The target is an ABM domain-containing protein from Pacificibacter, possibly a single domain of it: MKNIQIVETVTFRSFAGGNPQAVAQASNAMTPFLVRQTGFISRRLPVGDDGIWLDHVQWANMDAAQAAAKAISSAPKAETLLALIDIQSATMRHDTLINAQAT

The starting binder is a nanobody (VHH): EVQLQESGGGLVQAGGSLRLSCAASGRTFSELIMGWFRQAPGKEREFVAEISRSGGSTYYADSVKGRFTISRDNAKNTVYLQMNSLKPEDTAVYYCAAALPNIKIFLYWGQGTQVTVSS

The predicted pose of the binder on its target:
Amino acid sequence: MKNIQIVETVTFRSFAGGNPQAVAQASNAMTPFLVRQTGFISRRLPVGDDGIWLDHVQWANMDAAQAAAKAISSAPKAETLLALIDIQSATMRHDTLINAQAT
Amino acid sequence: EVQLQESGGGLVQAGGSLRLSCAASGRTFSELIMGWFRQAPGKEREFVAEISRSGGSTYYADSVKGRFTISRDNAKNTVYLQMNSLKPEDTAVYYCAAALPNIKIFLYWGQGTQVTVSS
Repeated sequence: MKNIQIVETVTFRSFAGGNPQAVAQASNAMTPFLVRQTGFISRRLPVGDDGIWLDHVQWANMDAAQAAAKAISSAPKAETLLALIDIQSATMRHDTLINAQAT
Repeated sequence: EVQLQESGGGLVQAGGSLRLSCAASGRTFSELIMGWFRQAPGKEREFVAEISRSGGSTYYADSVKGRFTISRDNAKNTVYLQMNSLKPEDTAVYYCAAALPNIKIFLYWGQGTQVTVSS
């Protein structure tokens, strides 16, 4: 159980409205912080036609995901992205990764 | 929308104790996950302790386990950090913080209170 990979998803709407570049730039600024976190595997940040973003992060295990959430709370680089997120709309999930394929 | 004010910091000898308090206003306190962070000079702010909305669950950084206790009084809109067996490396500005349960990221911060532990 300790080596079960975890997918962390956060769905949210943004205050940036129809300007996805602001969200993308703020998200990209977090990359150096994220790649240093123990257990980080990958991140994808799609947005739907309905304006709902899905921040999808893959972690080596649940302990890694939980430690990163606490570390991000104290990371200055997160402030810009968090200011763009409508927190009332946000939902965080942690799901067990059962299967993954890549090309 | 949430305002947090820390108190109880100061100078204390190594091995001593301090109790920090944080008063919250501007939002229903019982809906907030509460925590303490600290920042030593020249270092990044680091997690210290967290307490669930009801007080039923607590989490601590390894460096403070067994020495620090987080608690809350929802009737008084206050969270506490009891710090025992203090060490010089505990010297930092201590910040009270709050998170919403739908996304467990601390978004509301106090101004901080200085704790200095002398040898």

Numbering runs sequentially along each chain, without an antibody scheme. The site combines helix residues of the target, including Lys70, Ile72, Ser73, Ser74, Leu82 and Ile87, with neighbouring strands and loops. The binder's CDR3 lies against target Ile72, Ser73, Leu82, Ile87 and Ala90. Its framework meets target Lys70, Ser73 and Ser74, and its Glu50, in CDR2, forms a salt bridge with that lysine. All structures and outcomes here are computed predictions, not laboratory measurements.

## Round 1: L100F/L107R

Both replacements are in CDR3, where Leu100 grazes target Ile87 and Gln88, and Leu107 rests against target Leu82 and Ile87. Predicted binding is reduced, so the starting design remains the running best. The variant cannot be placed reliably on the target. A charged arginine probably suits that nonpolar patch poorly, though Phe100 may also contribute.

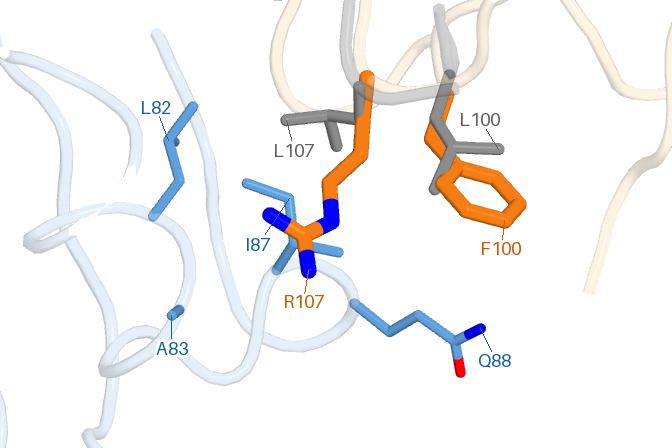
L100F/L107R near target Leu82, Ile87 and Gln88, with old side chains in gray, new ones in orange and target residues in blue. Throughout, dashed lines are the polar contacts of just the one model drawn; only those that persist from model to model count as bonds in the text.

## Round 2: I105M

Ile105, in CDR3, sits against target Ile72. With methionine there, the modelled interaction gets weaker, and the replacement is dropped. No dependable structure emerges to explain why. In the loop as it stands, a branched side chain may hold its place better than a flexible one.

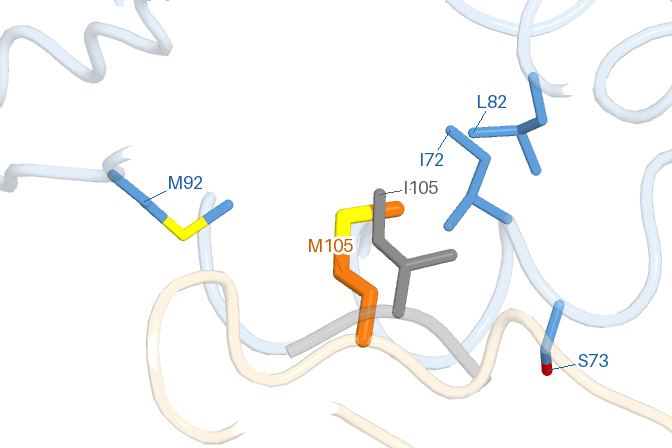
I105M beside target Ile72, Ser73, Leu82 and Met92.

## Round 3: R53E/L107I

Arg53, in CDR2, has no lasting contact with the target, while binder Leu107 touches target Leu82 and Ile87. Predicted binding is improved, and both replacements enter the running best. Glu53 still finds no steady partner, and Ile107 keeps only target Ile87, so the contacts do not explain the gain.

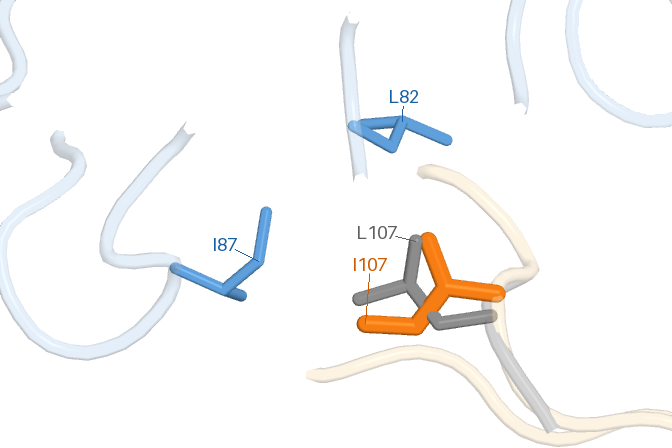
L107I beside target Leu82 and Ile87.

## Round 4: I105L/Y108I

In CDR3, Ile105 contacts target Ile72, and Tyr108 brushes target Gln88. The pair weakens the modelled interaction and is not kept. Leu105 meets target Ala69 instead of Ile72, and Ile108 makes no consistent contact. Shifting the side chain's branch point may spoil the fit at 105, but the loss of tyrosine could matter too.

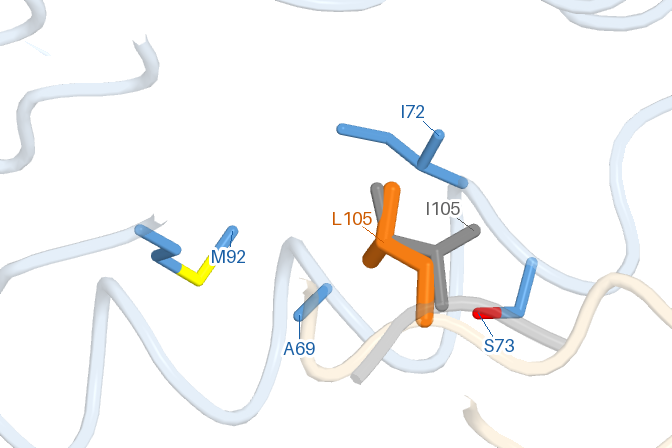
I105L with target Ala69, Ile72, Ser73 and Met92.

## Round 5: N102K/K104G/I107L

Asn102, in CDR3, hydrogen-bonds to the backbone of target Ile87 and Ala90, rests on Ala90, and shares a main-chain hydrogen bond with target Met92. Binder Lys104 has no steady contact, and Ile107 touches target Ile87. Predicted binding is greatly reduced, and the running best stands. The variant's placement is uncertain. Lysine may be too long for the asparagine's niche, and glycine may loosen the loop.

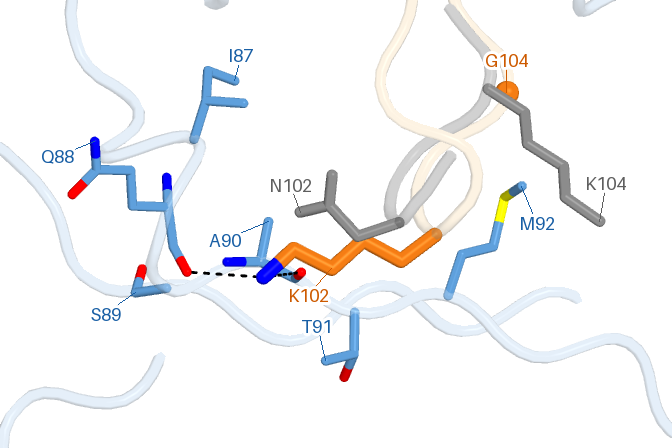
N102K and K104G along the target stretch from Ile87 to Met92.

## Round 6: R27H/I103T/F106Y

Arg27, in CDR1, just reaches target Gln88. In CDR3, Ile103 contacts target Val10, Ile87 and Ala90, while Phe106 lies on target Ser73 and hydrogen-bonds to it through its own backbone. The modelled interaction gets much weaker, and nothing is carried forward. There is no reliable pose, but a polar threonine among nonpolar target residues is one plausible cause.

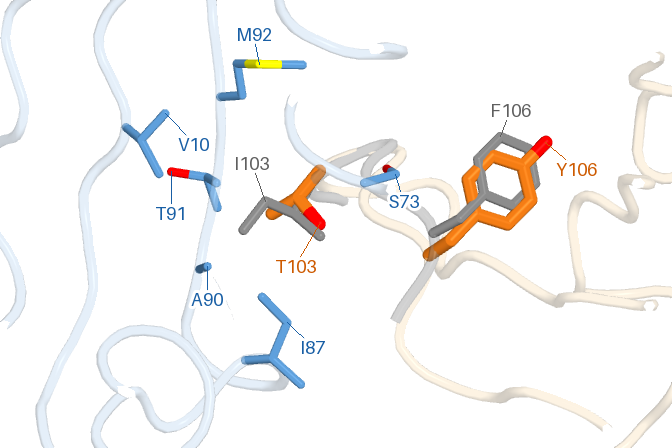
I103T and F106Y near target Val10, Ser73, Ile87 and Ala90.

## Round 7: I103W/K104P/I105M

Three consecutive CDR3 residues change. Ile103 touches target Val10, Ile87 and Ala90, Lys104 lacks a steady partner, and Ile105 touches target Ile72. Predicted binding is greatly improved, making this the running best.

Trp103 keeps the old contacts and adds target Phe12, Leu82 and Ile85. Pro104 settles against target Val10 and Met92, and Met105 reaches target Ile72, Ser73, Ala78 and Leu82. Binder Asn102 loses its main-chain bond to target Met92. The likely gain is fuller burial of a hydrophobic surface, perhaps with proline stiffening the loop, although no single replacement can be credited from this round. Met105 was unfavorable alone in round 2, so its value may depend on its neighbours.

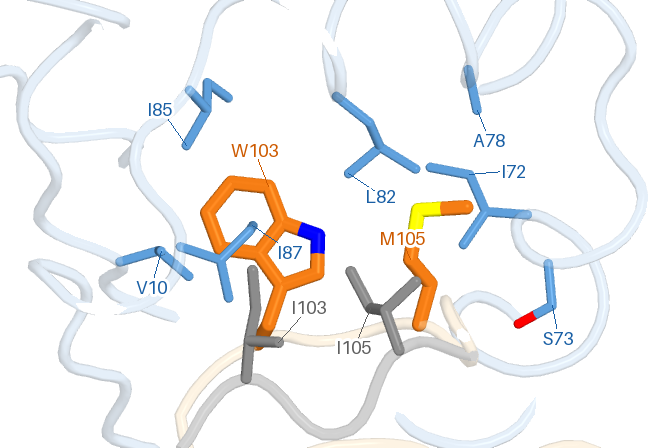
I103W and I105M among target Val10, Ile72, Ala78, Leu82, Ile85 and Ile87.

## Round 8: E50I/Y59S

Both CDR2 residues meet target Lys70, Glu50 through its salt bridge and Tyr59 by lying against it. The result is a far weaker modelled interaction, and the pair is discarded. No trustworthy pose is found. Isoleucine cannot balance the lysine's charge, which makes the salt bridge a reasonable suspect.

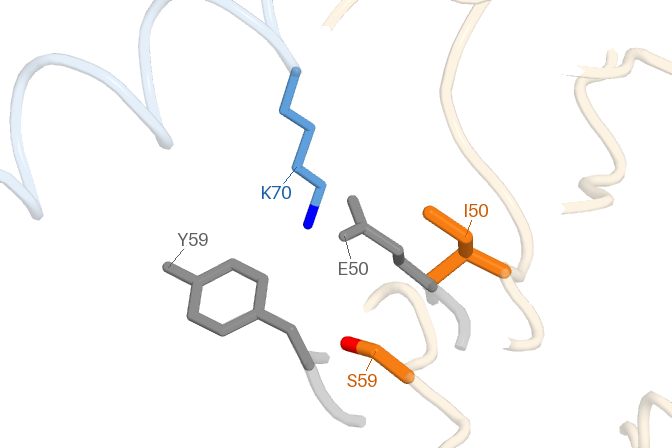
E50I/Y59S around target Lys70.

## Round 9: Y59N

Here binder Tyr59, which leans on target Lys70, changes alone. Predicted binding is essentially unchanged, and the running best keeps tyrosine. Asn59 only skims the lysine, while binder Glu50 now fits against it. The ring therefore seems dispensable, which points toward E50I as the main problem in round 8 without proving it.

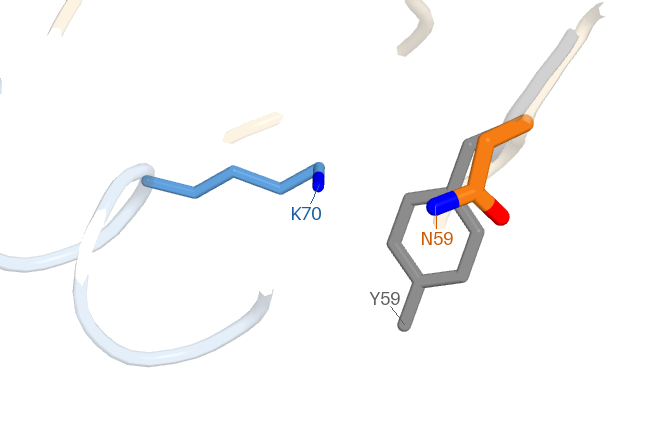
Y59N beside target Lys70.

## Round 10: N102G

Binder Asn102 hydrogen-bonds to the backbone of target Ile87 and Ala90 and nestles against target Ala90 and Thr91. Removing its side chain sharply reduces predicted binding, so asparagine stays. Gly102 loses those contacts and has only a glancing one with target Met92. An empty space and a more flexible loop could both contribute.

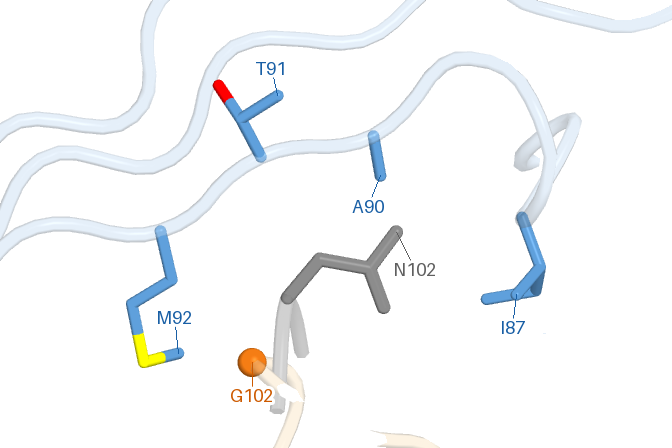
N102G with target Ile87, Ala90, Thr91 and Met92.

## Round 11: L100F/P104S

In CDR3, Leu100 lightly touches target Ile87, and Pro104 sits on target Val10 and Met92. The modelled interaction becomes much weaker, and neither replacement is kept. The variant has no well-defined pose. Serine may sacrifice proline's rigidity and nonpolar contact, but Phe100 also appeared in the loss in round 1, so either could be responsible.

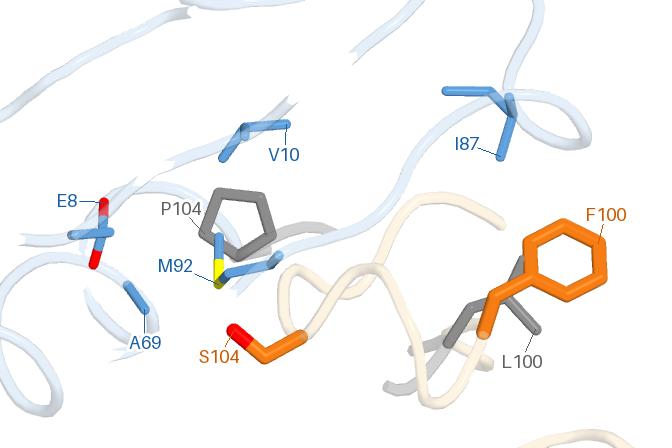
L100F/P104S near target Glu8, Val10, Ala69, Ile87 and Met92.

## Round 12: R27G/Y59V/F106M

Binder Arg27 grazes target Gln88, Tyr59 contacts target Lys70, and Phe106 covers target Ser73 while its backbone bonds to it. Predicted binding is greatly reduced, leaving the running best as it is. The new contacts cannot be read with confidence. Since position 59 tolerated asparagine, losing the flat ring at 106 is a plausible cause, though it is not isolated.

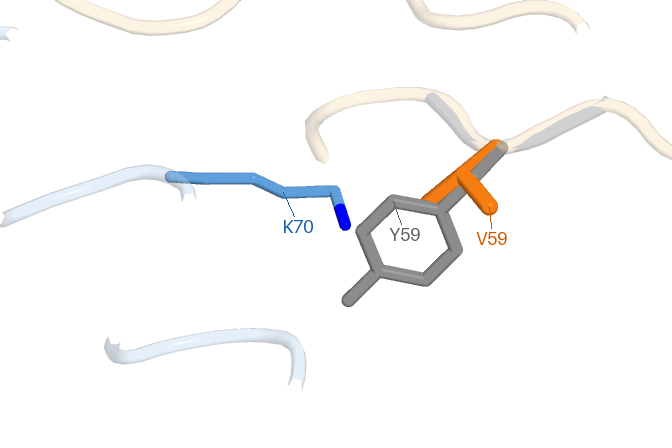
Y59V beside target Lys70, with the variant laid onto the earlier design's pose.

## Round 13: Y59W/N102L

Binder Tyr59 rests on target Lys70, while Asn102 bonds to the target backbone and fits against target Ala90 and Thr91. Together the replacements make the modelled interaction far weaker, and both are dropped. No reliable placement results. Leucine may be too bulky and nonpolar so close to the target backbone, and tryptophan could also crowd the lysine.

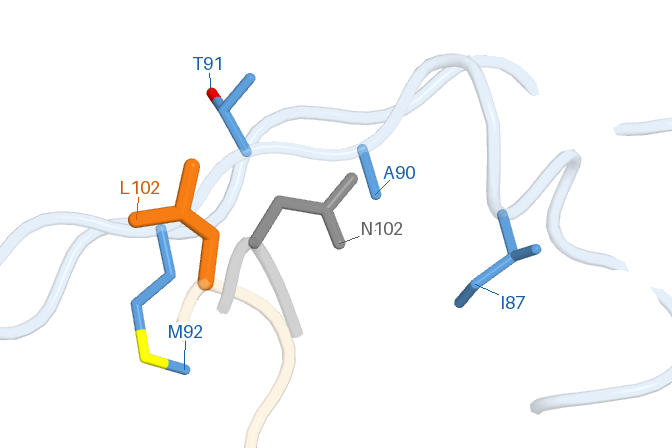
N102L with target Ile87, Ala90, Thr91 and Met92.

## Round 14: R27E/Y59G/F106W

The binder positions are again Arg27, at the edge of target Gln88, Tyr59 on target Lys70, and Phe106 on target Ser73. A large reduction in predicted binding follows, and the running best holds. With the pose uncertain, the cause stays open: an oversized ring at 106, reversed charge at 27 or added flexibility at 59.

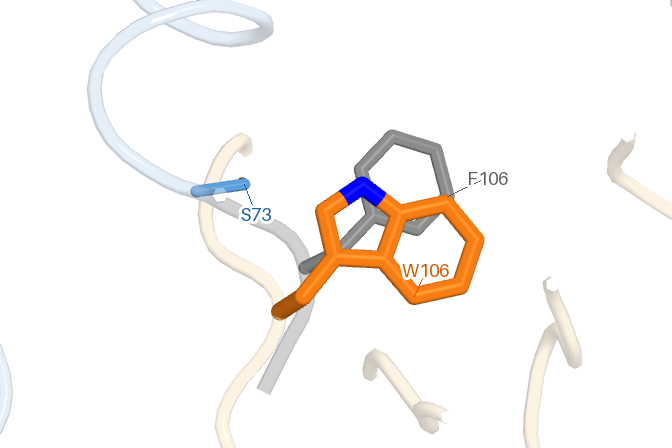
F106W beside target Ser73.

## Round 15: W103M

Binder Trp103 spans target Val10, Phe12, Leu82, Ile85, Ile87 and Ala90. Methionine leaves the modelled interaction much weaker, so tryptophan is retained. Met103 reaches only target Ile87, and binder Met105 loses touch with target Ser73. This single replacement suggests that being hydrophobic is not enough here, and that the broad indole ring fills the patch as a slender chain cannot.

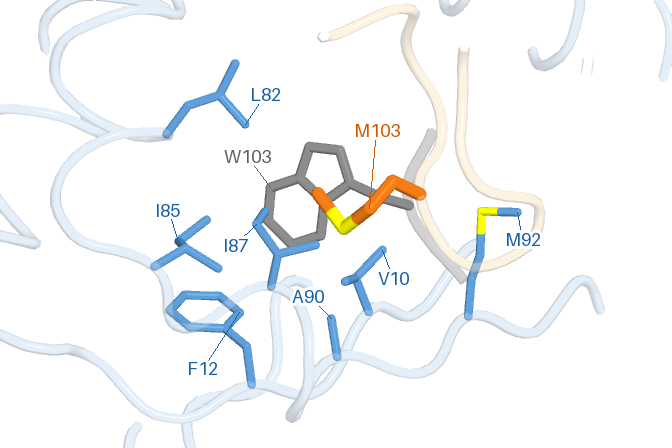
W103M among target Val10, Phe12, Leu82, Ile85, Ile87 and Ala90.

## Round 16: N102S

Binder Asn102 offers hydrogen bonds to the backbone of target Ile87 and Ala90 and lies against target Ala90 and Thr91. With serine, the modelled interaction gets stronger, and the variant becomes the running best. Ser102 stays against Ala90 and Thr91 without those hydrogen bonds, and binder Met105 loses its contact with target Ser73. The contacts alone do not explain the gain. A small side chain may let the loop settle while still occupying the space that glycine left empty.

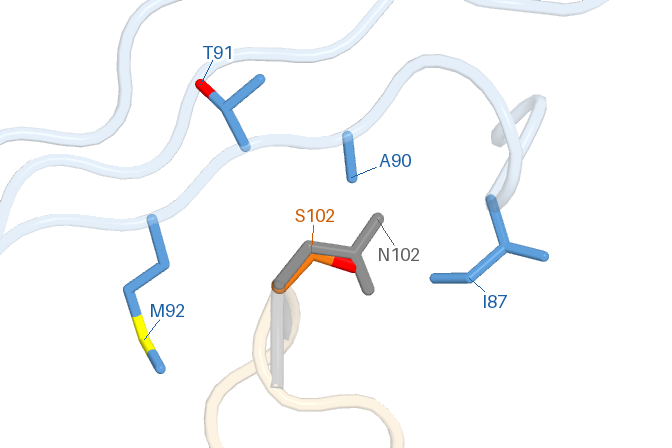
N102S with target Ile87, Ala90, Thr91 and Met92.

## What this target wants

The best design overall carries R53E/N102S/I103W/K104P/I105M/L107I, and its predicted binding is greatly improved over the start: EVQLQESGGGLVQAGGSLRLSCAASGRTFSELIMGWFRQAPGKEREFVAEISESGGSTYYADSVKGRFTISRDNAKNTVYLQMNSLKPEDTAVYYCAAALPSWPMFIYWGQGTQVTVSS

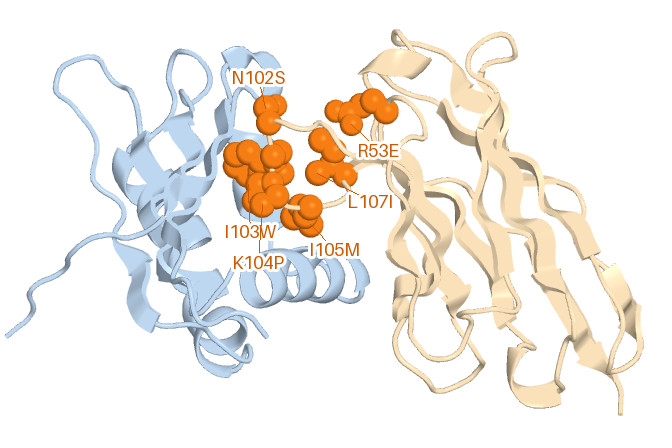
The whole final complex, with the target in pale blue, the binder in pale orange and side chains that differ from the start as orange spheres.

The predictions favor a CDR3 that covers the target's hydrophobic surface between helices and strands. The clearest preference is a large aromatic side chain at binder position 103, where tryptophan far outperforms methionine. Beside it, Pro104 covers target Val10 and Met92, and Met105 meets target Ile72, Ala78 and Leu82, though both are supported only as a set with Trp103. Position 102 does best with small, polar serine. Aliphatic Leu100 and Ile107 rest on target Ile87, with Ile107 also reaching target Leu82.

Around this core, the confidently modelled final interface keeps binder Glu50 paired with target Lys70 and Phe106 on target Ser73. Framework residues Phe37, Arg45, Phe47 and Trp109 line the same target helix, and binder Glu1 and Arg27 hydrogen-bond to target Gln88. None of these is tested alone, while position 59 appears not to need its ring.

The predictions argue most directly against glycine at binder position 102 and a smaller side chain at 103. From combined replacements, and so less certainly, they also disfavor losing the acid at 50, phenylalanine at 100, lysine or leucine at 102, serine in place of Pro104, replacing Phe106, and a positive charge at 107.